The binder covers a patch of molybdopterin-guanine dinucleotide biosynthesis protein A from Dinghuibacter where an exposed strand runs beside helices and loops. The binder is a minibinder of 77 residues. Every structure and binding effect described here is predicted by computation rather than measured.

Target: MSTELTGIVLCGGESRRMGADKGLLPWAPPGAAAPAPGAPPAAPARPTAADTPPTAAAPPLTWAGRAVALIERQGLPWLISVRSAQVDTYEKLFGDRLVLDDGEAPGPLGGLLSAYHACPGTDLLLLACDMTAIDEAILDELLKAYKNIPDEDFFVYQTDGFAEPFPGIYRARAIKPVESLQLLLRGGRTHFLPVTRPEAFINRNTP

Starting binder: MERYEVRLPDGIILYVYLEDGKYYLEELITPDGESISDDDRYRLEQRDDRVLLLYRGKNEVRYFSLKRFKSSLRRVR

Co-folded model of the target and the binder:
């Protein structure tokens, strides 16, 4: 039997400053600005067999959709962690790909524990939807460590001696209820990767 | 009584049955093959237009619209 790895996009934390749902903020992929030179003016693009067929589940152009697209490009299944008040909106955008963070545990630990209960026996790749500068290179480095080091339980980046819990990989066998994610990481066998681009690990609060 | 299979994208498999217009969880199979079949750990609850997977009876852990849930059923046997 193989152990599965599932990507979890964390959208259940509310912005404490504004109360806004950051996962729903618009996202413009790099280079998706103006129409290409020589393109017909104002002509809508035709979804035709002459083009690459659209993938059936192209992610929405939101911060959450950006995170989903990163996980999909790694070939991983994904789910979105939300609070109950967010379910109706996220279901319309992402379908039945939701897990509930009921808020019983504080902060990012709540997202981890709720996903652990919803995905029994599944290793988890956590990604915060508001860390919009996280890219494929950062995820690839985590995934390589996870694949190559089976004896470690957790894989996270570290800045100035402090763990960056997202993005991070958490093996199901070692997830347990403790007081915080930092305590979980200190109590387990954690592989730390150096942060070489500290600006990528910033949680954004505005578009 | 008809038995159905629902395969989830994370590798979990649900076996469900339909009784009196409602879906009930018979068994949950984890990606590593563990079978969980007791109501104390996982069960389904149908509320209006939703089917909910509950953990230990106290937390909603996954959501399905009833319409999409019905379309994902695959009859077994």
């Amino acid at each position: 039997m193989s152990t599965e790895l599932t990507g979890i996009v964390l959208c259940g934390g509310e912005s404490r400053r504004m109360g806004a749902d950051k996962g729903l903020l618009p996202w413009a992929p790099p280079g998706a600005a103006a129409p290409a030179p020589g393109a017909p003016p104002a002509a809508p693009a035709r979804p035709t067999a002459a083009d690459t067929p659209p993938t059936a589940a192209a992610p929405p152009l939101t911060w959450a959709g950006r995170a989903v697209a990163l996980i999909e490009r790694q070939g991983l299944p994904w789910l979105i962690s939300v609070r109950s008040a967010q379910v109706d909106t996220y279901e319309k955008l992402f379908g039945d790909r939701l897990v509930l963070d009921d808020g019983e545990a504080p902060g990012p630990l709540g997202g981890l524990l709720s996903a652990y209960h919803a995905c029994p026996g599944t290793d988890l790749l956590l990604l915060a939807c508001d860390m919009t500068a996280i890219d494929e290179a950062i995820l690839d480095e985590l995934l390589k460590a996870y694949k190559n080091i089976p004896d470690e339980d957790f894989f996270v980046y570290q800045t100035d001696g402090f763990a960056e819990p997202f993005p991070g990989i958490y093996r199901a066998r070692a997830i347990k209820p403790v007081e915080s994610l930092q305590l979980l990481l200190r109590g387990g066998r954690t592989h730390f990767l150096p942060v070489t681009r500290p600006e990528a690990f910033i949680n954004r609060n505005t578009p | 009584m008809e038995r159905y299979e629902v395969r989830l994208p994370d590798g979990i498999i649900l076996y469900v049955y339909l009784e009196d217009g409602k879906y009930y969880l018979e068994e949950l199979i984890t990606p590593d093959g563990e079978s969980i079949s007791d109501d104390d750990r996982y069960r389904l609850e149908q509320r209006d237009d939703r089917v909910l997977l509950l953990y230990r009876g106290k937390n909603e852990v996954r959501y399905f619209s009833l319409k999409r849930f019905k379309s994902s059923l695959r009859r077994v046997r």

At the outset, binder strand 7 lies along the target strand that carries L100. The binder also reaches the target's H117–P120 stretch and its acidic E91 and D96. Each step modifies the template, meaning the best design so far.

## Step 1: E60P

Binder E60, on strand 7, rests against target L100. Relative to the starting design, E60P is predicted to bind far better, and it becomes the template. Proline keeps the L100 contact, while binder R56 gains target H117 and binder R50 loses its salt bridges. Proline may help by removing a charge beside leucine and stiffening the backbone next to binder V61, which hydrogen-bonds to L100.

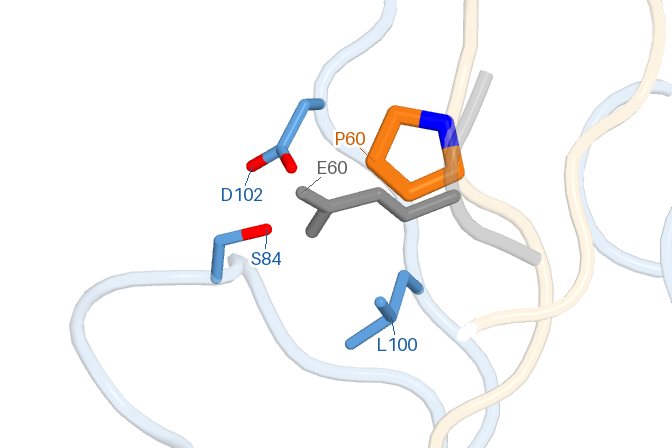
E60P near target S84, L100 and D102, with the old side chain gray, the new one orange and target residues blue. The close-ups each come from a single predicted structure, whose polar contacts are dashed; the text follows the consensus of the predictions, so the two can differ.

## Step 2: G11A, I12E, P31D

On binder strand 2, G11 grazes target E4 and I12 sits against C119 and P120, while P31, in a loop, meets G121 and T122. Once all three are replaced, binding is expected to fall sharply. No reliable pose emerges. New carboxylates may suit this largely uncharged surface poorly, although no single change can be blamed.

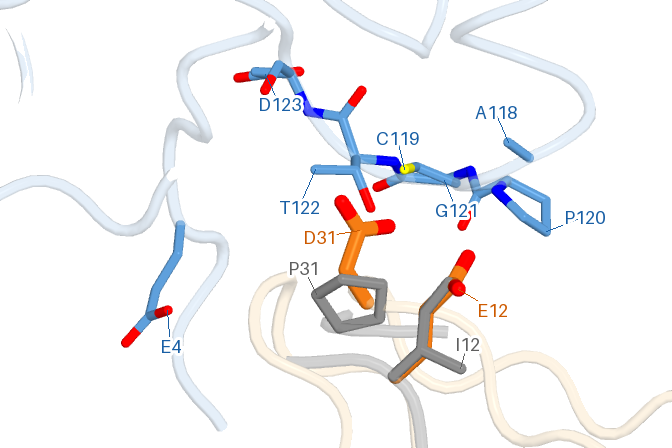
P31D and I12E overlaid on the template's pose, near target E4 and A118–D123.

## Step 3: P60V, R62W, R68N

Binder P60 touches target L100, R62 touches V99 and hydrogen-bonds to the A118 backbone, and R68, on helix 1, forms a salt bridge with D96. Predicted binding after these changes is much weaker, and the binder cannot be placed with confidence. Losing the proline's rigidity or either arginine's polar bonding could be responsible.

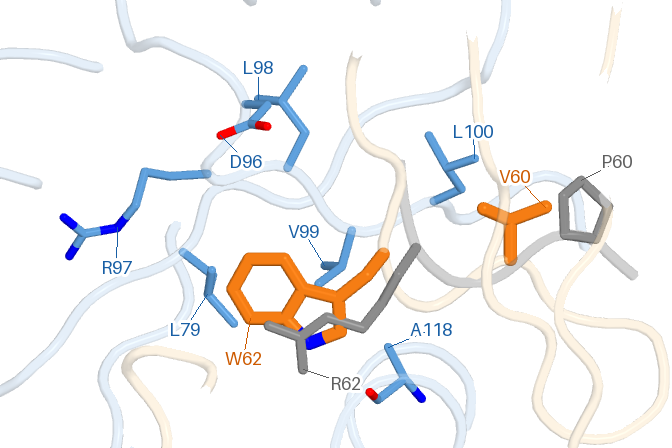
R62W and P60V overlaid on the template's pose, near target L79, D96–L100 and A118.

## Step 4: Y55W

Binder Y55, on strand 6, has no stable contact with the target in this template. Our calculations indicate that Y55W strongly disfavors complex formation. Tryptophan finds no partner either, and binder Y63 loses its contacts with target D96 and L98, including a backbone hydrogen bond to L98. The effect seems indirect, and the contacts do not reveal its origin.

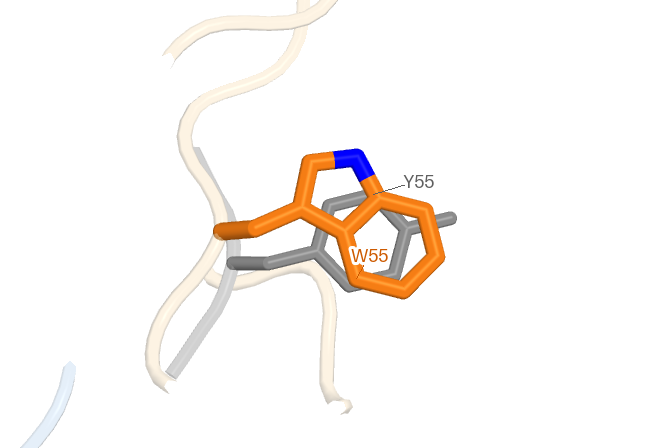
Y55W, with no target residue close enough to draw.

## Step 5: R7E

Binder R7, on strand 1, makes no lasting target contact. Introducing R7E brings essentially no shift in predicted binding, so the template is kept. Glutamate also stays clear of the target, which probably explains why the charge reversal is tolerated.

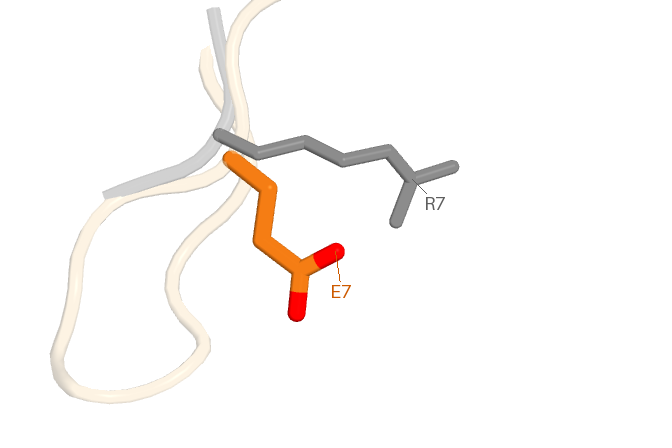
R7E, with no target residue within drawing range.

## Step 6: P31V, N59R, S72R

Binder P31 lies against target G121 and T122, whereas N59 on strand 7 and S72 on helix 1 have no regular partners. Modeling suggests that the binder gains affinity, and all three changes enter the template. V31 touches target E4 and T122, R59 reaches E104, and R72 forms a salt bridge with D96 as binder R68 gives one up. Long, positive side chains plausibly suit these acidic residues, but the gain belongs to the set.

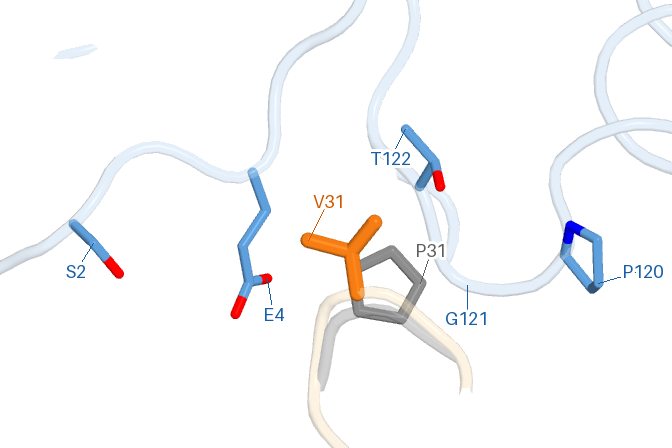
P31V near target S2, E4 and P120–T122.

## Step 7: Y42A

Binder Y42, on strand 5, hydrogen-bonds to the backbone of target H117 and leans on P120. Against the template, Y42A is predicted to be far worse. Alanine maintains neither contact, and binder I12 and L28 lose their hold on C119 and P120. A large side chain here probably supports the surrounding nonpolar cluster.

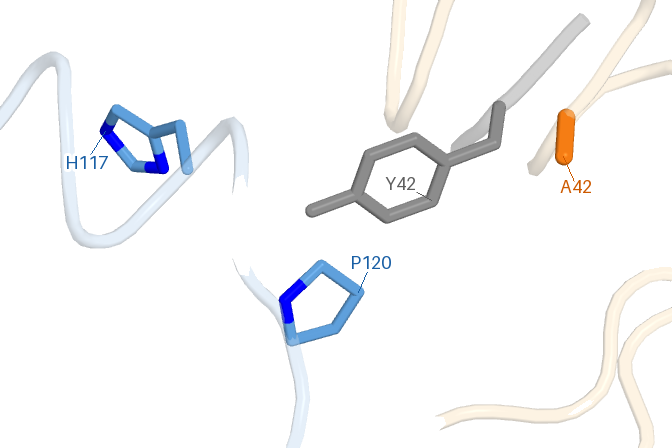
Y42A near target H117 and P120.

## Step 8: R62L

Binder R62 now lies against target L79 and A118 and hydrogen-bonds to the A118 backbone. With R62L, binding is expected to decrease greatly, and no dependable pose is found. Leucine is shorter and its side chain cannot donate a hydrogen bond, suggesting that nonpolar contact alone is insufficient here.

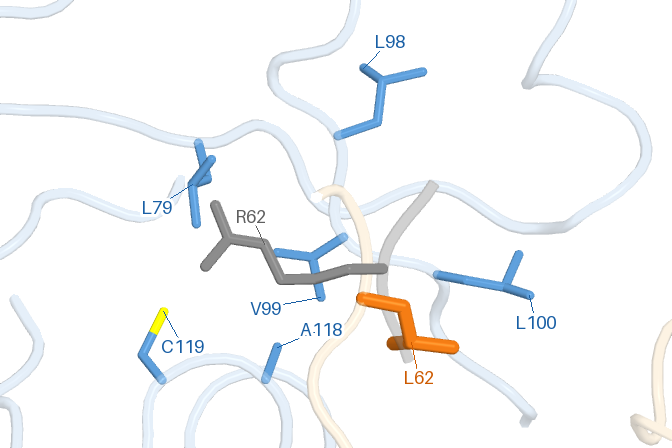
R62L near target L79, L98–L100, A118 and C119.

## Step 9: D10E, D32S, Y55W

Of the two binder loop residues, D10 touches target T6 and L79, and D32 brushes E4 and G121. Y55 remains unengaged. Predicted binding after these changes is about the same, and none is kept. E10 trades L79 for C119, while S32 and W55 have no stable partners. The contacts do not explain why the penalty of step 4 is absent.

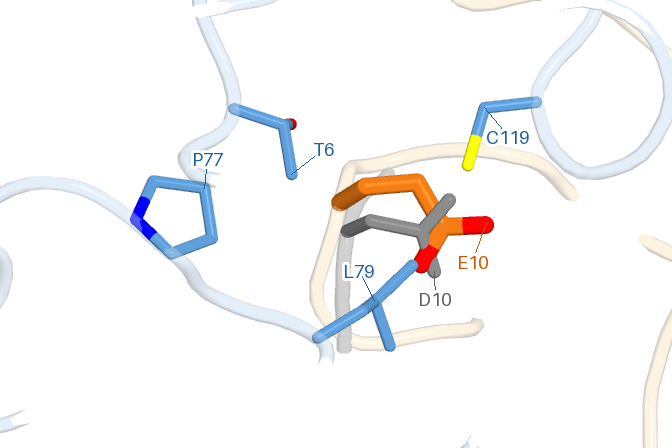
D10E near target T6, P77, L79 and C119.

## Step 10: D32N, Y42M, R72K

Binder D32 skims target E4 and G121, Y42 engages H117 and P120, and R72 pairs with D96. The calculations indicate that this set is roughly neutral toward complex formation, leaving the template in place. M42 and K72 only graze H117 and D96, respectively, and binder R62 loses its bond to A118. New hydrogen bonds from binder N32 and R56 to the G121 and H117 backbones may compensate, and methionine retains bulk that alanine lacks.

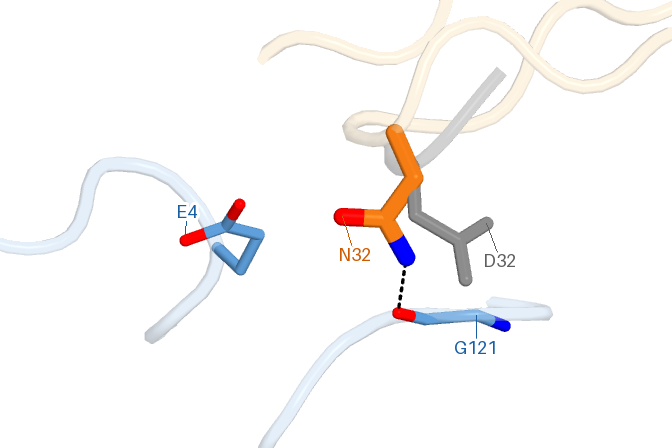
D32N near target E4 and G121.

## Step 11: D10N, Y63M, F64Y

Binder D10 contacts target T6 and L79. On strand 7, Y63 spans V87, E91, D96, L98 and L100, and F64 just reaches D96. Introducing these changes gives a steep decline in predicted binding. M63 keeps the backbone bond to L98 but misses L100, N10 and Y64 make only glancing contacts, and binder L28 and Y42 leave P120. Reduced nonpolar packing may outweigh new salt bridges from binder R47 and R50.

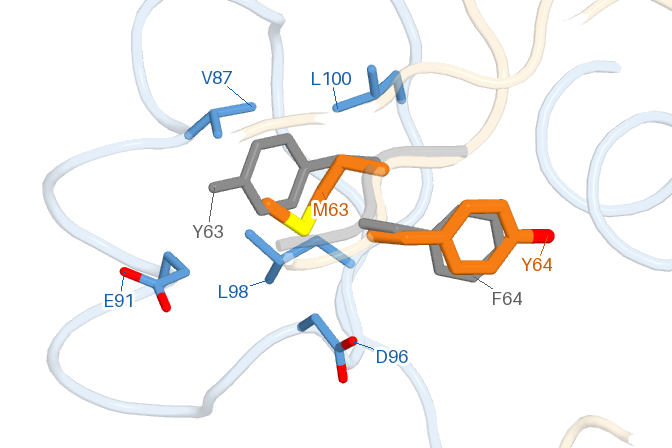
Y63M and F64Y near target V87, E91, D96, L98 and L100.

## Step 12: T30I, D32V, F64Y

Binder T30, on strand 3, rests on target P120, while D32 lightly touches E4 and G121, and F64 grazes D96. Modeling suggests a large loss of affinity. I30 adds G121, and V32 and Y64 remain marginal, but binder L28 loses P120, P9 loses R97, and R68 loses its salt bridge with E91. F64Y is shared with step 11, making it suspect, though it is never tested alone.

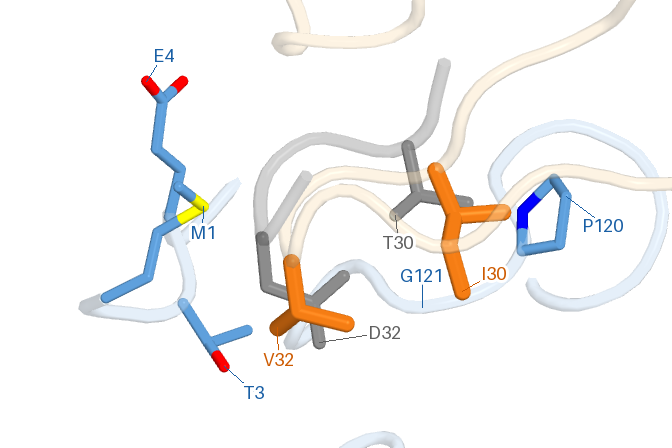
T30I and D32V near target M1, T3, E4, P120 and G121.

## Step 13: Y42R, R56Q, V61N

Binder Y42, loop residue R56 and V61 all meet target H117. Y42 also covers P120, while V61 touches A118 and pairs with the L100 backbone. This variant is predicted to bind far worse than the template and has no convincing pose. Charged or polar replacements at 42 and 61 may disrupt the packing, but the individual effects are unresolved.

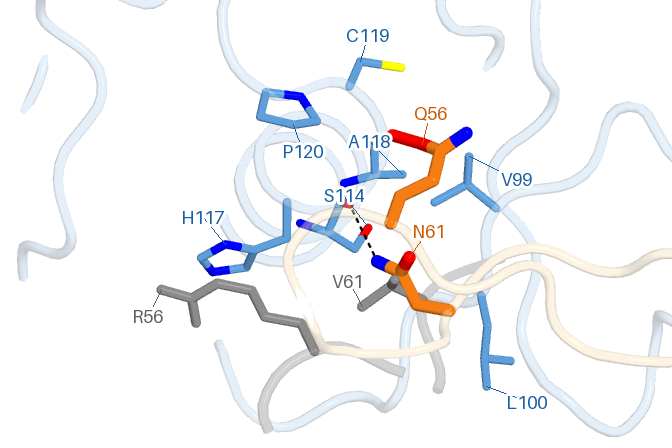
V61N and R56Q near target V99, L100, S114 and H117–P120.

## Step 14: I12L, L28P, Y42F

Binder I12, L28 on strand 3, and Y42 converge on target P120, with I12 also touching C119 and Y42 bonding to H117. Once these are changed, binding is expected to decrease. L12 and F42 retain only P120, and P28 disengages. Proline may distort strand 3, and phenylalanine lacks the hydroxyl needed for the H117 bond.

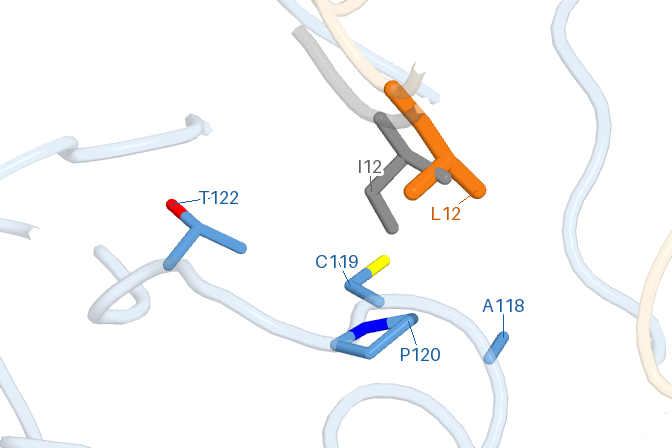
I12L near target A118, C119, P120 and T122.

## Step 15: D32S, Y55W, R56G

Binder D32 sits at the fringe of target E4 and G121, Y55 has no steady partner, and R56 lies against H117. Predicted binding after these changes is stronger, and all three are kept. S32 and G56 make no lasting contacts, but W55 and binder Y42 now pack against H117, and binder S65 hydrogen-bonds to E91. Removing the arginine may make room for tryptophan, which finds no partner in steps 4 and 9, although R56G is not isolated.

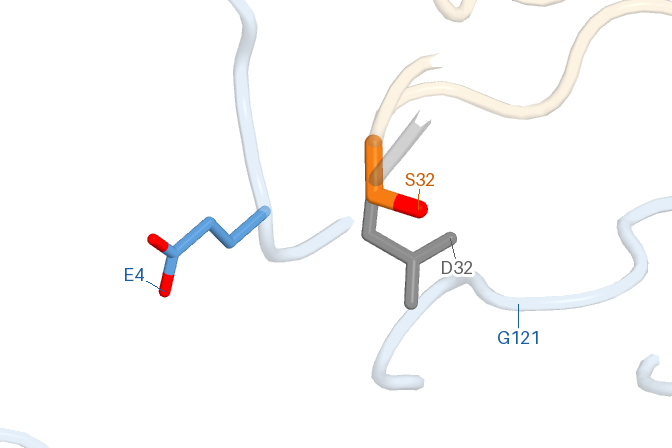
D32S near target E4 and G121.

## What the target asks of a binder

The best design comes from step 15. It carries P31V, D32S, Y55W, R56G, N59R, E60P and S72R, has a confidently modeled interface, and is predicted to bind far better than the start.

Final binder: MERYEVRLPDGIILYVYLEDGKYYLEELITVSGESISDDDRYRLEQRDDRVLLLWGGKRPVRYFSLKRFKSRLRRVR

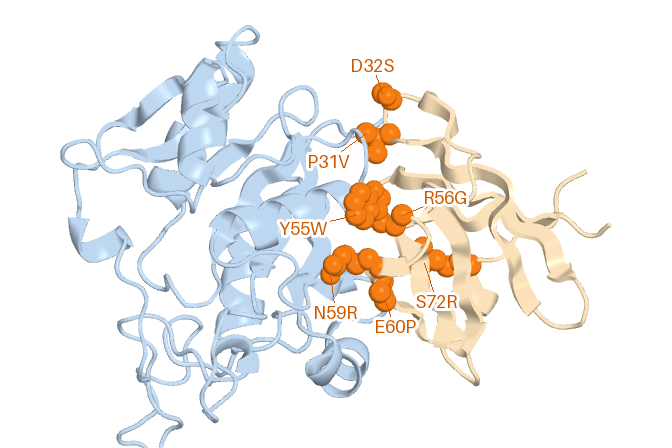
The final complex, with the target pale blue, the binder pale orange and side chains that differ from the start as orange spheres.

The predictions favor a binder strand in which V61 and Y63 pair with the backbone of target L100 and L98, preceded by proline at 60. Arginine at 62 supplies reach and a hydrogen bond to target A118. Around target H117–P120, they favor a large side chain at binder 42, with tyrosine best supported, and nonpolar packing from I12 and L28. Binder arginines at 59, 68 and 72 complement target E104, E91 and D96.

The clearest changes to avoid are alanine at 42 and leucine at 62. Tryptophan at 55 is disfavored alone and appears in an improved design only alongside G56 and S32. Acidic residues at 12 and 31, asparagine at 61, proline at 28 and tyrosine at 64 also warrant caution, although their predicted losses all come from combined changes.